The target is a Suppressor of fused-like domain-containing protein from Bacilli.

Target sequence: MALMQDNQQIAKHILENVGGQPKVIKYRDANEASAIDIFMAENKPQLGVTTCATIGLSESSIGLVLGTGKELRTEFIGVYGNNFTKFPNIVSSCAFNIMNDNFLCRPGTVYPNVIDEYYKDTEMKHVLLTSPFLWENLTNIETESKVITWLLLIPISESELEYLNDNGSDALESLFEEEQIDIFDINRKSML

Starting minibinder: MRTLAGELFSPEERAEAARNNAPSDEEQEDALRNWGRKDREKRDRWLRLAGLDPDDPNWPRRR

A model of the two together, with the target as the first chain:
């Protein structure tokens, strides 16, 4: 009951901030029998790209308890050029890192080698977790037991990961902003 | 593959979403142009909520 209400609240919050004609499709991890629902809205926030987001990742603990006693939990959100039809598979793989393997989950975290299974000829190999800066009103949801946050998933290259490791995620994101990289294009050239 | 959208969203919610322009073109351009500041504001809020110091390069839970 409470988890279904949380997921309905999560889904409605995403729809209110993204708009469009939503689809929700379940993705499964064949080896672990885990599943995650993925919201999709084509041509949002702009024509030619799709916004997708998890619904229910926040059912999994990320090991953080607030001073109030509530747990901090997360959902994922991403945007991709419409031709990258397997990006939701990449998002689901990232979600399974938390659900199945207790991976670290905070702004600046990088999930390595999650793109290669789906797109082999790209310089983009890894996914950076960052804040959802594109959606001003995609604010935290507070429930009885949880505070639910969002993290934005951005494909990055090996050399960009090396730069992040040497200089920190703030430095990398400053360069991304300065160069105005196409974060929606998995085939973009590595900045470095 | 069947979608779960009909189970999650009412017809009224879908109709409102179809009219929704958020973020507007102007808001999106502003966000992309000011990515670093907007990301830092949300990132710092996230980290402080989690009990982490945004200015600590090693963040306490990572030693």
């Amino acid at each position: 009951m409470a988890l279904m209400q949380d997921n309905q609240q999560i889904a409605k919050h995403i729809l209110e901030n993204v708009g469009g004609q939503p689809k929700v499709i379940k993705y499964r991890d064949a080896n672990e029998a885990s599943a995650i629902d993925i919201f999709m809205a084509e041509n949002k926030p702009q024509l030619g790209v799709t916004t997708c987001a998890t619904i229910g990742l926040s059912e999994s603990s990320i090991g953080l308890v607030l001073g109030t006693g509530k747990e901090l939990r997360t959902e994922f959100i991403g945007v991709y050029g419409n031709n990258f039809t397997k990006f939701p598979n990449i998002v689901s793989s990232c979600a399974f890192n938390i659900m199945n393997d207790n991976f670290l989950c905070r702004p600046g975290t990088v999930y390595p080698n999650v793109i290669d299974e789906y797109y082999k000829d790209t310089e983009m190999k890894h996914v950076l977790l960052t804040s959802p800066f594109l959606w001003e009103n995609l604010t935290n949801i507070e429930t009885e037991s949880k505070v639910i946050t969002w993290l934005l998933l951005i494909p990055i290259s090996e050399s960009e990961l090396e730069y992040l490791n040497d200089n920190g995620s703030d430095a990398l994101e400053s360069l991304f902003e300065e160069e105005q990289i196409d974060i929606f294009d998995i085939n973009r050239k590595s900045m470095l | 593959m069947r979608t779960l959208a009909g189970e999650l969203f009412s017809p009224e919610e879908r109709a409102e979403a179809a009219r929704n322009n958020a973020p507007s073109d102007e808001e999106q351009e502003d966000a992309l142009r000011n990515w670093g500041r907007k990301d830092r504001e949300k990132r710092d809020r996230w980290l402080r909520l989690a009990g982490l110091d945004p200015d600590d390069p090693n963040w306490p839970r990572r030693r």

Every structure and every effect on binding described here was predicted by computation rather than measured.

The first trial, E7G+L32E, was far inferior by the score to its parent, the starting design. Binder E7 had only grazed target Q8, whereas L32, in the second helix, had rested against target L134 and made a backbone hydrogen bond to Q180. The variant could not be placed reliably. A carboxylate beside a nonpolar patch was a plausible cause, though added flexibility from glycine may also have mattered.

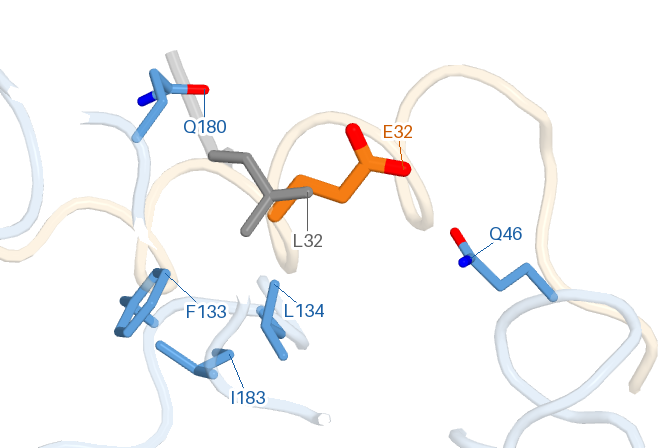
L32E near target F133, L134 and Q180, with the variant laid onto the parent's pose, the old side chain gray, the new one orange and target residues blue. In every panel, a dashed line is a polar contact in that particular model; only those that persist from model to model count as bonds in the text.

For A22R+L49A, the predicted effect was negative. Binder A22 had lain at the edge of target N17 and V18, and binder L49 had packed against target L66 and L72. No dependable pose emerged. Alanine was probably too short to reach those leucines, but its effect could not be separated from that of the arginine.

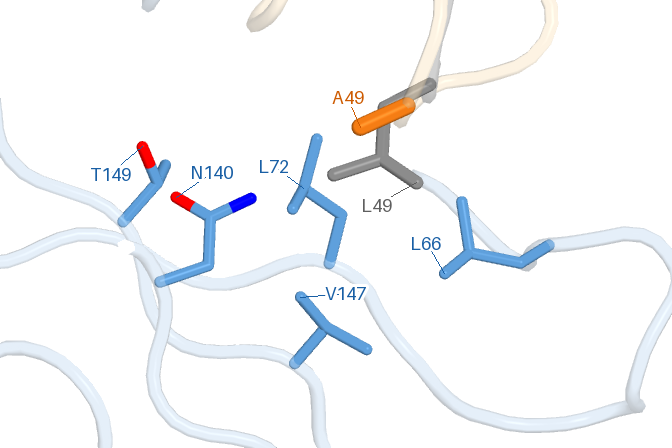
L49A beside target L66, L72 and V147.

L8Y+K42A was predicted to be helpful and became the parent. In a binder loop, Y8 kept the leucine's contacts with target Q8, A11 and V24, reached N7, D37 and I55, and hydrogen-bonded to D37. Tyrosine seemed suited to this mixed site, offering a ring for packing and a hydroxyl for the carboxylate. Meanwhile, A42 gave up the lysine's packing on target S131, P132 and F133. The contacts pointed toward the tyrosine, but the trial tested only the pair.

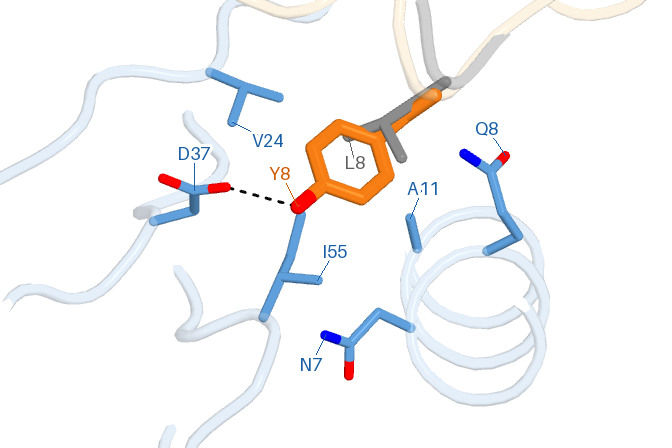
L8Y among target N7, Q8, A11, V24, D37 and I55.

A31V was inferior by the score. In the binder's second helix, alanine had sat against target L134; valine met P45 and F184 instead. Farther away, binder A17 and N20 lost hydrogen bonds to the backbone of target G20 and E16, respectively. The branched side chain apparently shifted the binder at the expense of distant contacts.

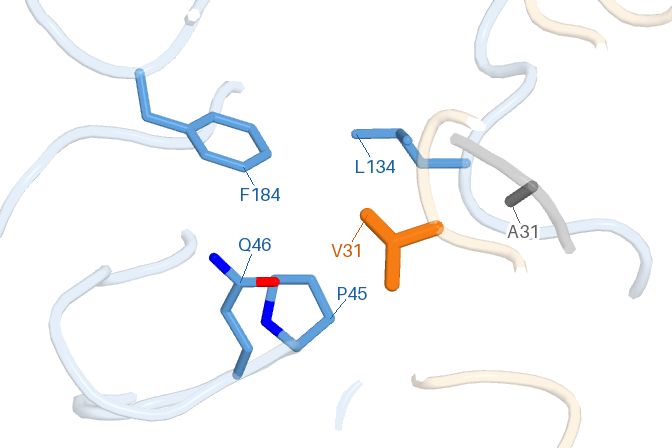
A31V near target P45, L134 and F184, with the parent laid onto the new pose.

The predicted effect of L4Q+L49V was strongly negative. Binder Q4 still touched target V24 but lacked the leucine's backbone hydrogen bond to it and its packing on K26. Binder V49 only brushed target L66 and L72. Both changes loosened the fit, and either could have accounted for much of the loss.

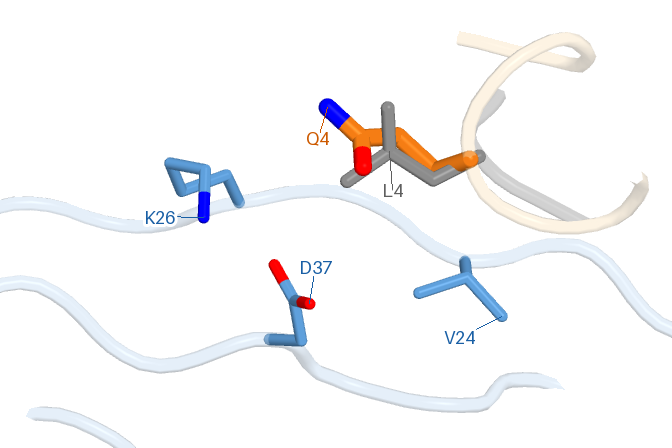
L4Q beside target V24, K26 and D37.

L32N was predicted to be very harmful. The binder leucine had packed on target L134, and with asparagine there no convincing complex was obtained. This single change suggested that the site needed a nonpolar side chain, since even an uncharged polar one fared badly. It also made L32E a likely contributor to the first trial's result.

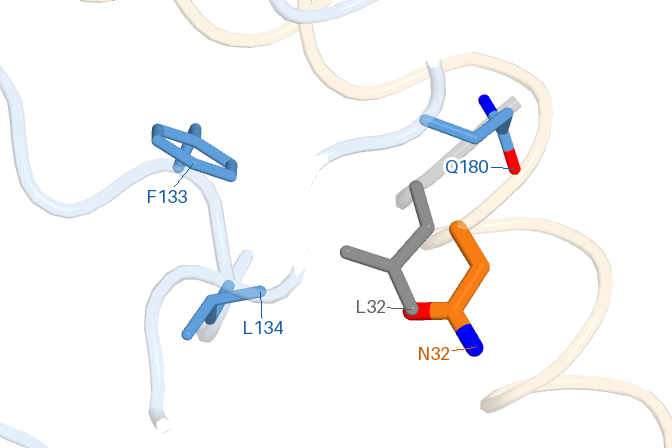
L32N near target F133, L134 and Q180.

A17V+A22L was about level with the parent by the score and was not kept. Binder L22 packed against target N17 and V18, which alanine had hardly reached. However, V17 in the first helix lost the alanine's contacts with target L15 and G19 and its backbone hydrogen bond with G20. A gain at one site may have offset a loss at the other.

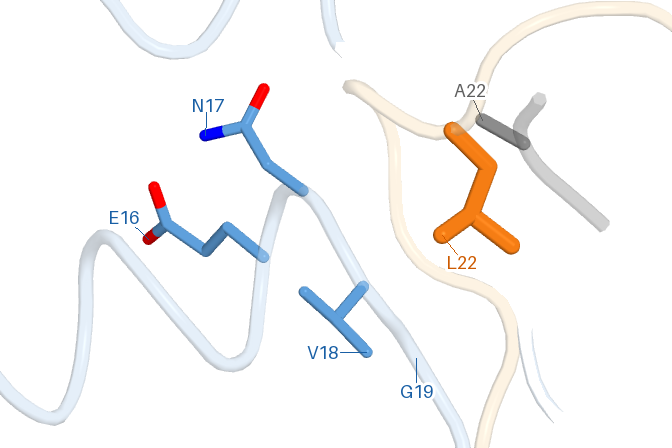
A22L alongside target E16, N17, V18 and G19.

L52F was predicted to be harmless but offered no advantage, so the parent stayed. The binder's loop leucine had skimmed target R106, and phenylalanine made only glancing contact with L64 and R106. The position seemed too peripheral for a larger ring to matter.

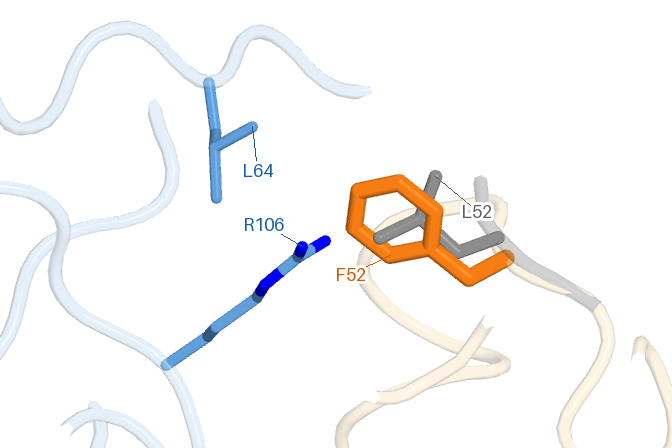
L52F near target L64 and R106.

With F9W+A50G, the predicted effect was negative. Binder W9 retained the phenylalanine's packing on target A11, K12, L15, P22 and F39, adding V24 and a hydrogen bond to the backbone of A11. Binder position 50 had little target contact before or after. These contacts did not explain the decline; the bulkier ring may have been strained, or glycine may have destabilized the second helix.

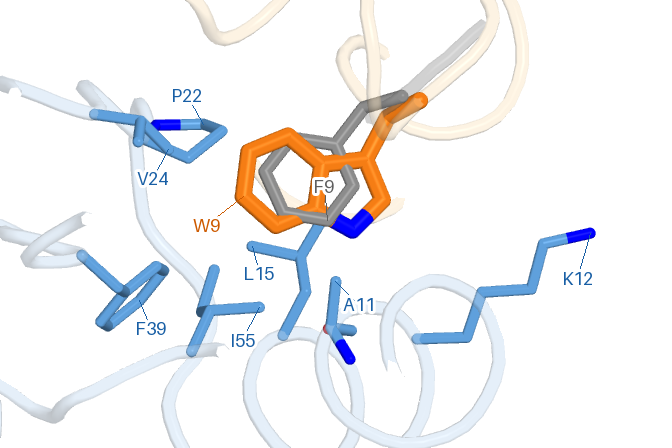
F9W among target A11, K12, L15, P22, V24 and F39.

By the score, F9M was greatly inferior. Binder F9 had occupied the largely nonpolar pocket around target A11, L15, P22 and F39, and the methionine variant had no reliable pose. Methionine is also hydrophobic, so the pocket probably favored the breadth and rigidity of an aromatic ring.

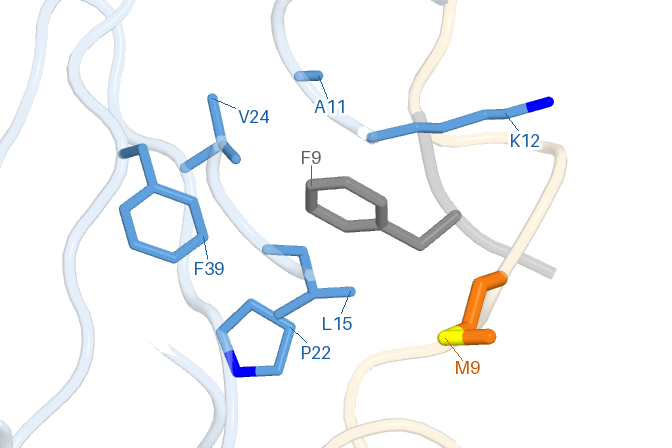
F9M near target A11, L15, P22 and F39, with the variant laid onto the parent's pose.

A5Y had a strongly negative predicted effect. The binder's loop alanine had made only faint contact with target P22, K23 and V24, yet its replacement left the complex uncertain. Tyrosine may have crowded the target or distorted the loop carrying binder L4, Y8 and F9. Sparse contact did not necessarily mean spare room.

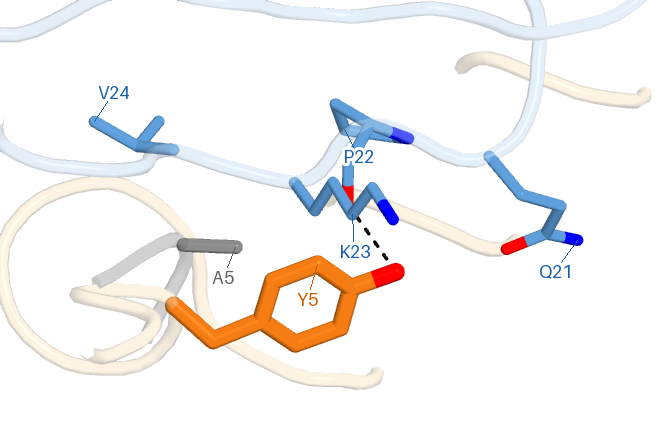
A5Y beside target Q21, P22, K23 and V24.

A42T was predicted to be harmful. Binder T42 packed on target S131 and P132, where alanine had merely grazed S131, so the contacts alone gave no reason for the loss. Threonine branches close to the backbone and suits helices less well than alanine, a cost that may have outweighed the packing.

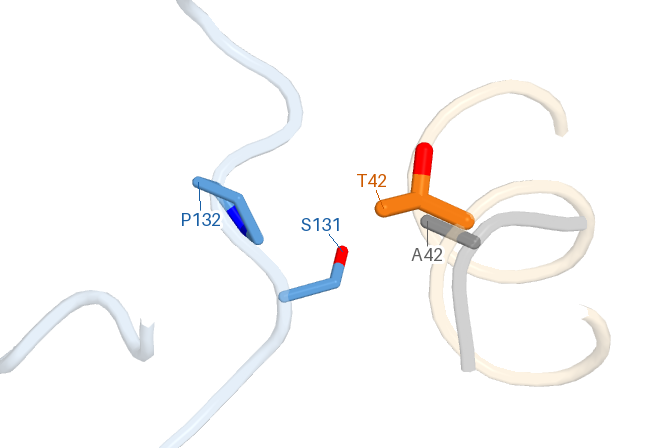
A42T next to target S131 and P132.

D39Y was superior by the score and was carried forward. Binder D39 had hydrogen-bonded to target T130 and S131 but lay close to the negatively charged E173. Tyrosine exchanged those bonds for one to target S169 and packed against D170 and E173. The benefit probably came from relieving charge repulsion while laying a neutral ring along the acidic helix.

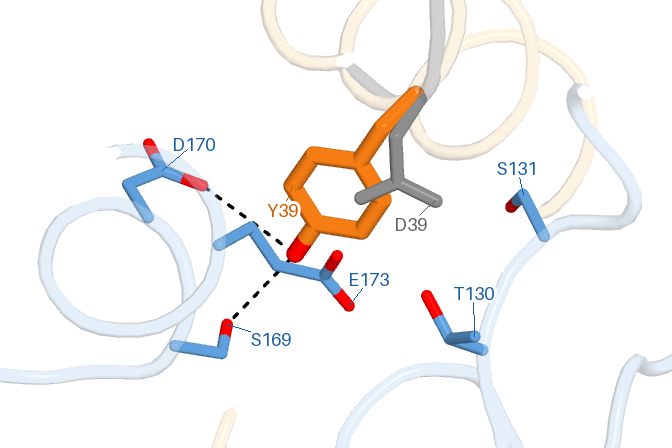
D39Y among target T130, S131, S169, D170 and E173.

The predicted effect of A42K was positive, and this variant became the parent. Unlike alanine, the restored binder lysine packed on target P132 and F133 and hydrogen-bonded to the backbone of W135 and E136. Its long chain could apparently cover nonpolar surface while delivering an amino group to carbonyls beyond threonine's reach. This suggested that L8Y had driven the earlier paired gain, although lysine now had Y39 nearby and made different contacts.

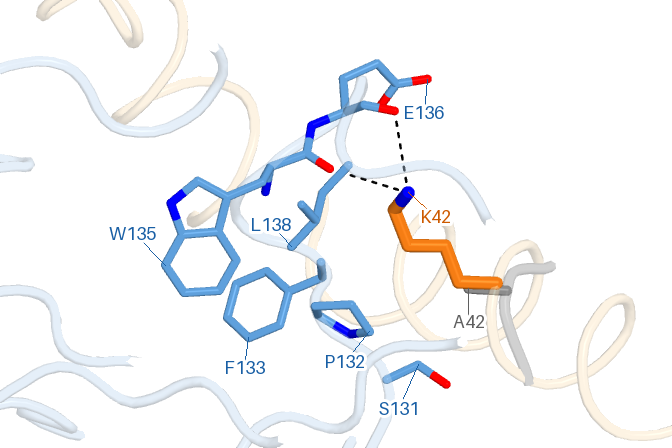
A42K near target P132, F133, W135 and E136.

W46M+L49V was predicted to be severely harmful. Binder M46 kept contact with target L72, P107 and T149 but lost the tryptophan's packing on L64 and R106 and its hydrogen bond to T149. Binder V49 held target L66 but no longer L72. Shrinking both residues likely left this broad patch underfilled, though neither change was tested alone.

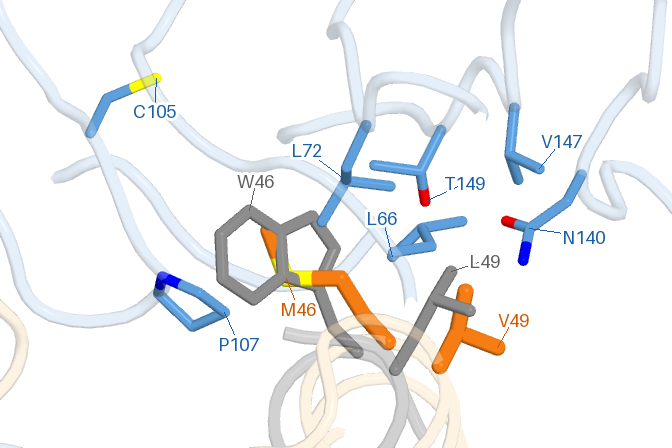
W46M+L49V facing target L66, L72, P107 and T149.

F9R+L32P was far inferior by the score. Binder F9 had filled the pocket by target L15 and F39, and binder L32 had covered target F133 and L134; the variant yielded no trustworthy pose. Arginine would bring charge into a nonpolar pocket, and proline could disrupt the second helix. Either might have sufficed.

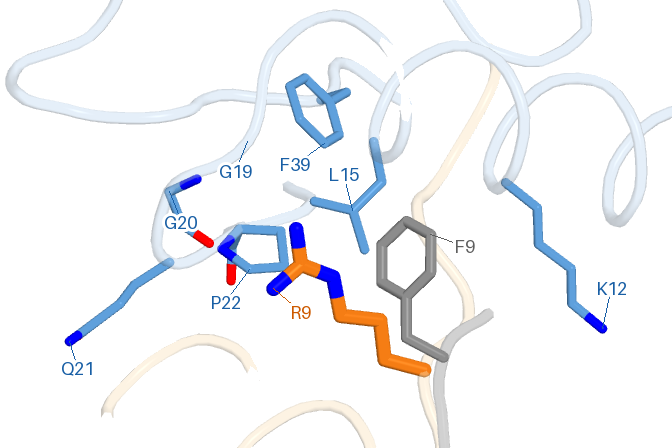
F9R near target K12, L15, P22 and F39, with the variant laid onto the parent's pose.

The best design overall came from the A42K trial. It differed from the start by L8Y+D39Y and was far superior to it by the score, with a confidently modelled interface.

Final sequence: MRTLAGEYFSPEERAEAARNNAPSDEEQEDALRNWGRKYREKRDRWLRLAGLDPDDPNWPRRR

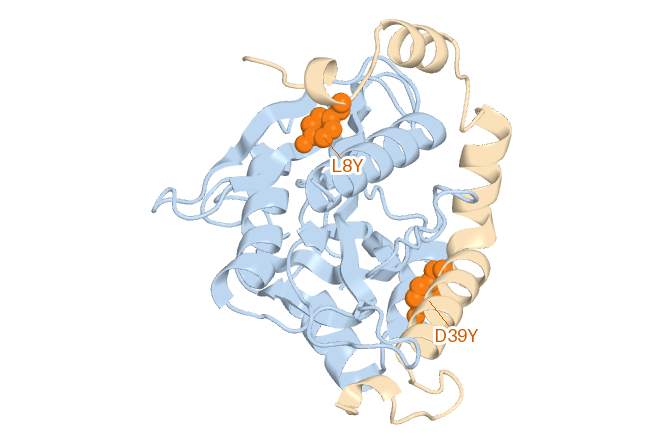
The final complex, with the target pale blue, the binder pale orange and the side chains that differ from the start as orange spheres.

The predictions favored a binder that anchored large side chains in several separate patches. In the binder's opening loop, these were L4 against target V24 and K26, a tyrosine at position 8 reaching target D37, and a phenylalanine at position 9 in the pocket by target L15 and F39. Along the second helix, nonpolar L32 covered target F133 and L134, while W46 and L49 spanned the surface around target L66, L72 and P107. Binder W35 also packed extensively, against target F133, I154, F176 and I183, but was never varied.

Between these anchors, the predictions preferred neutral tyrosine to aspartate at binder position 39, facing target D170 and E173, and a long lysine at position 42 reaching the target backbone. They favored keeping alanine at binder positions 5 and 31. They weighed against polar residues at 32, loss of the ring at 9, threonine at 42 and, on the evidence of paired changes only, smaller side chains at 46 and 49.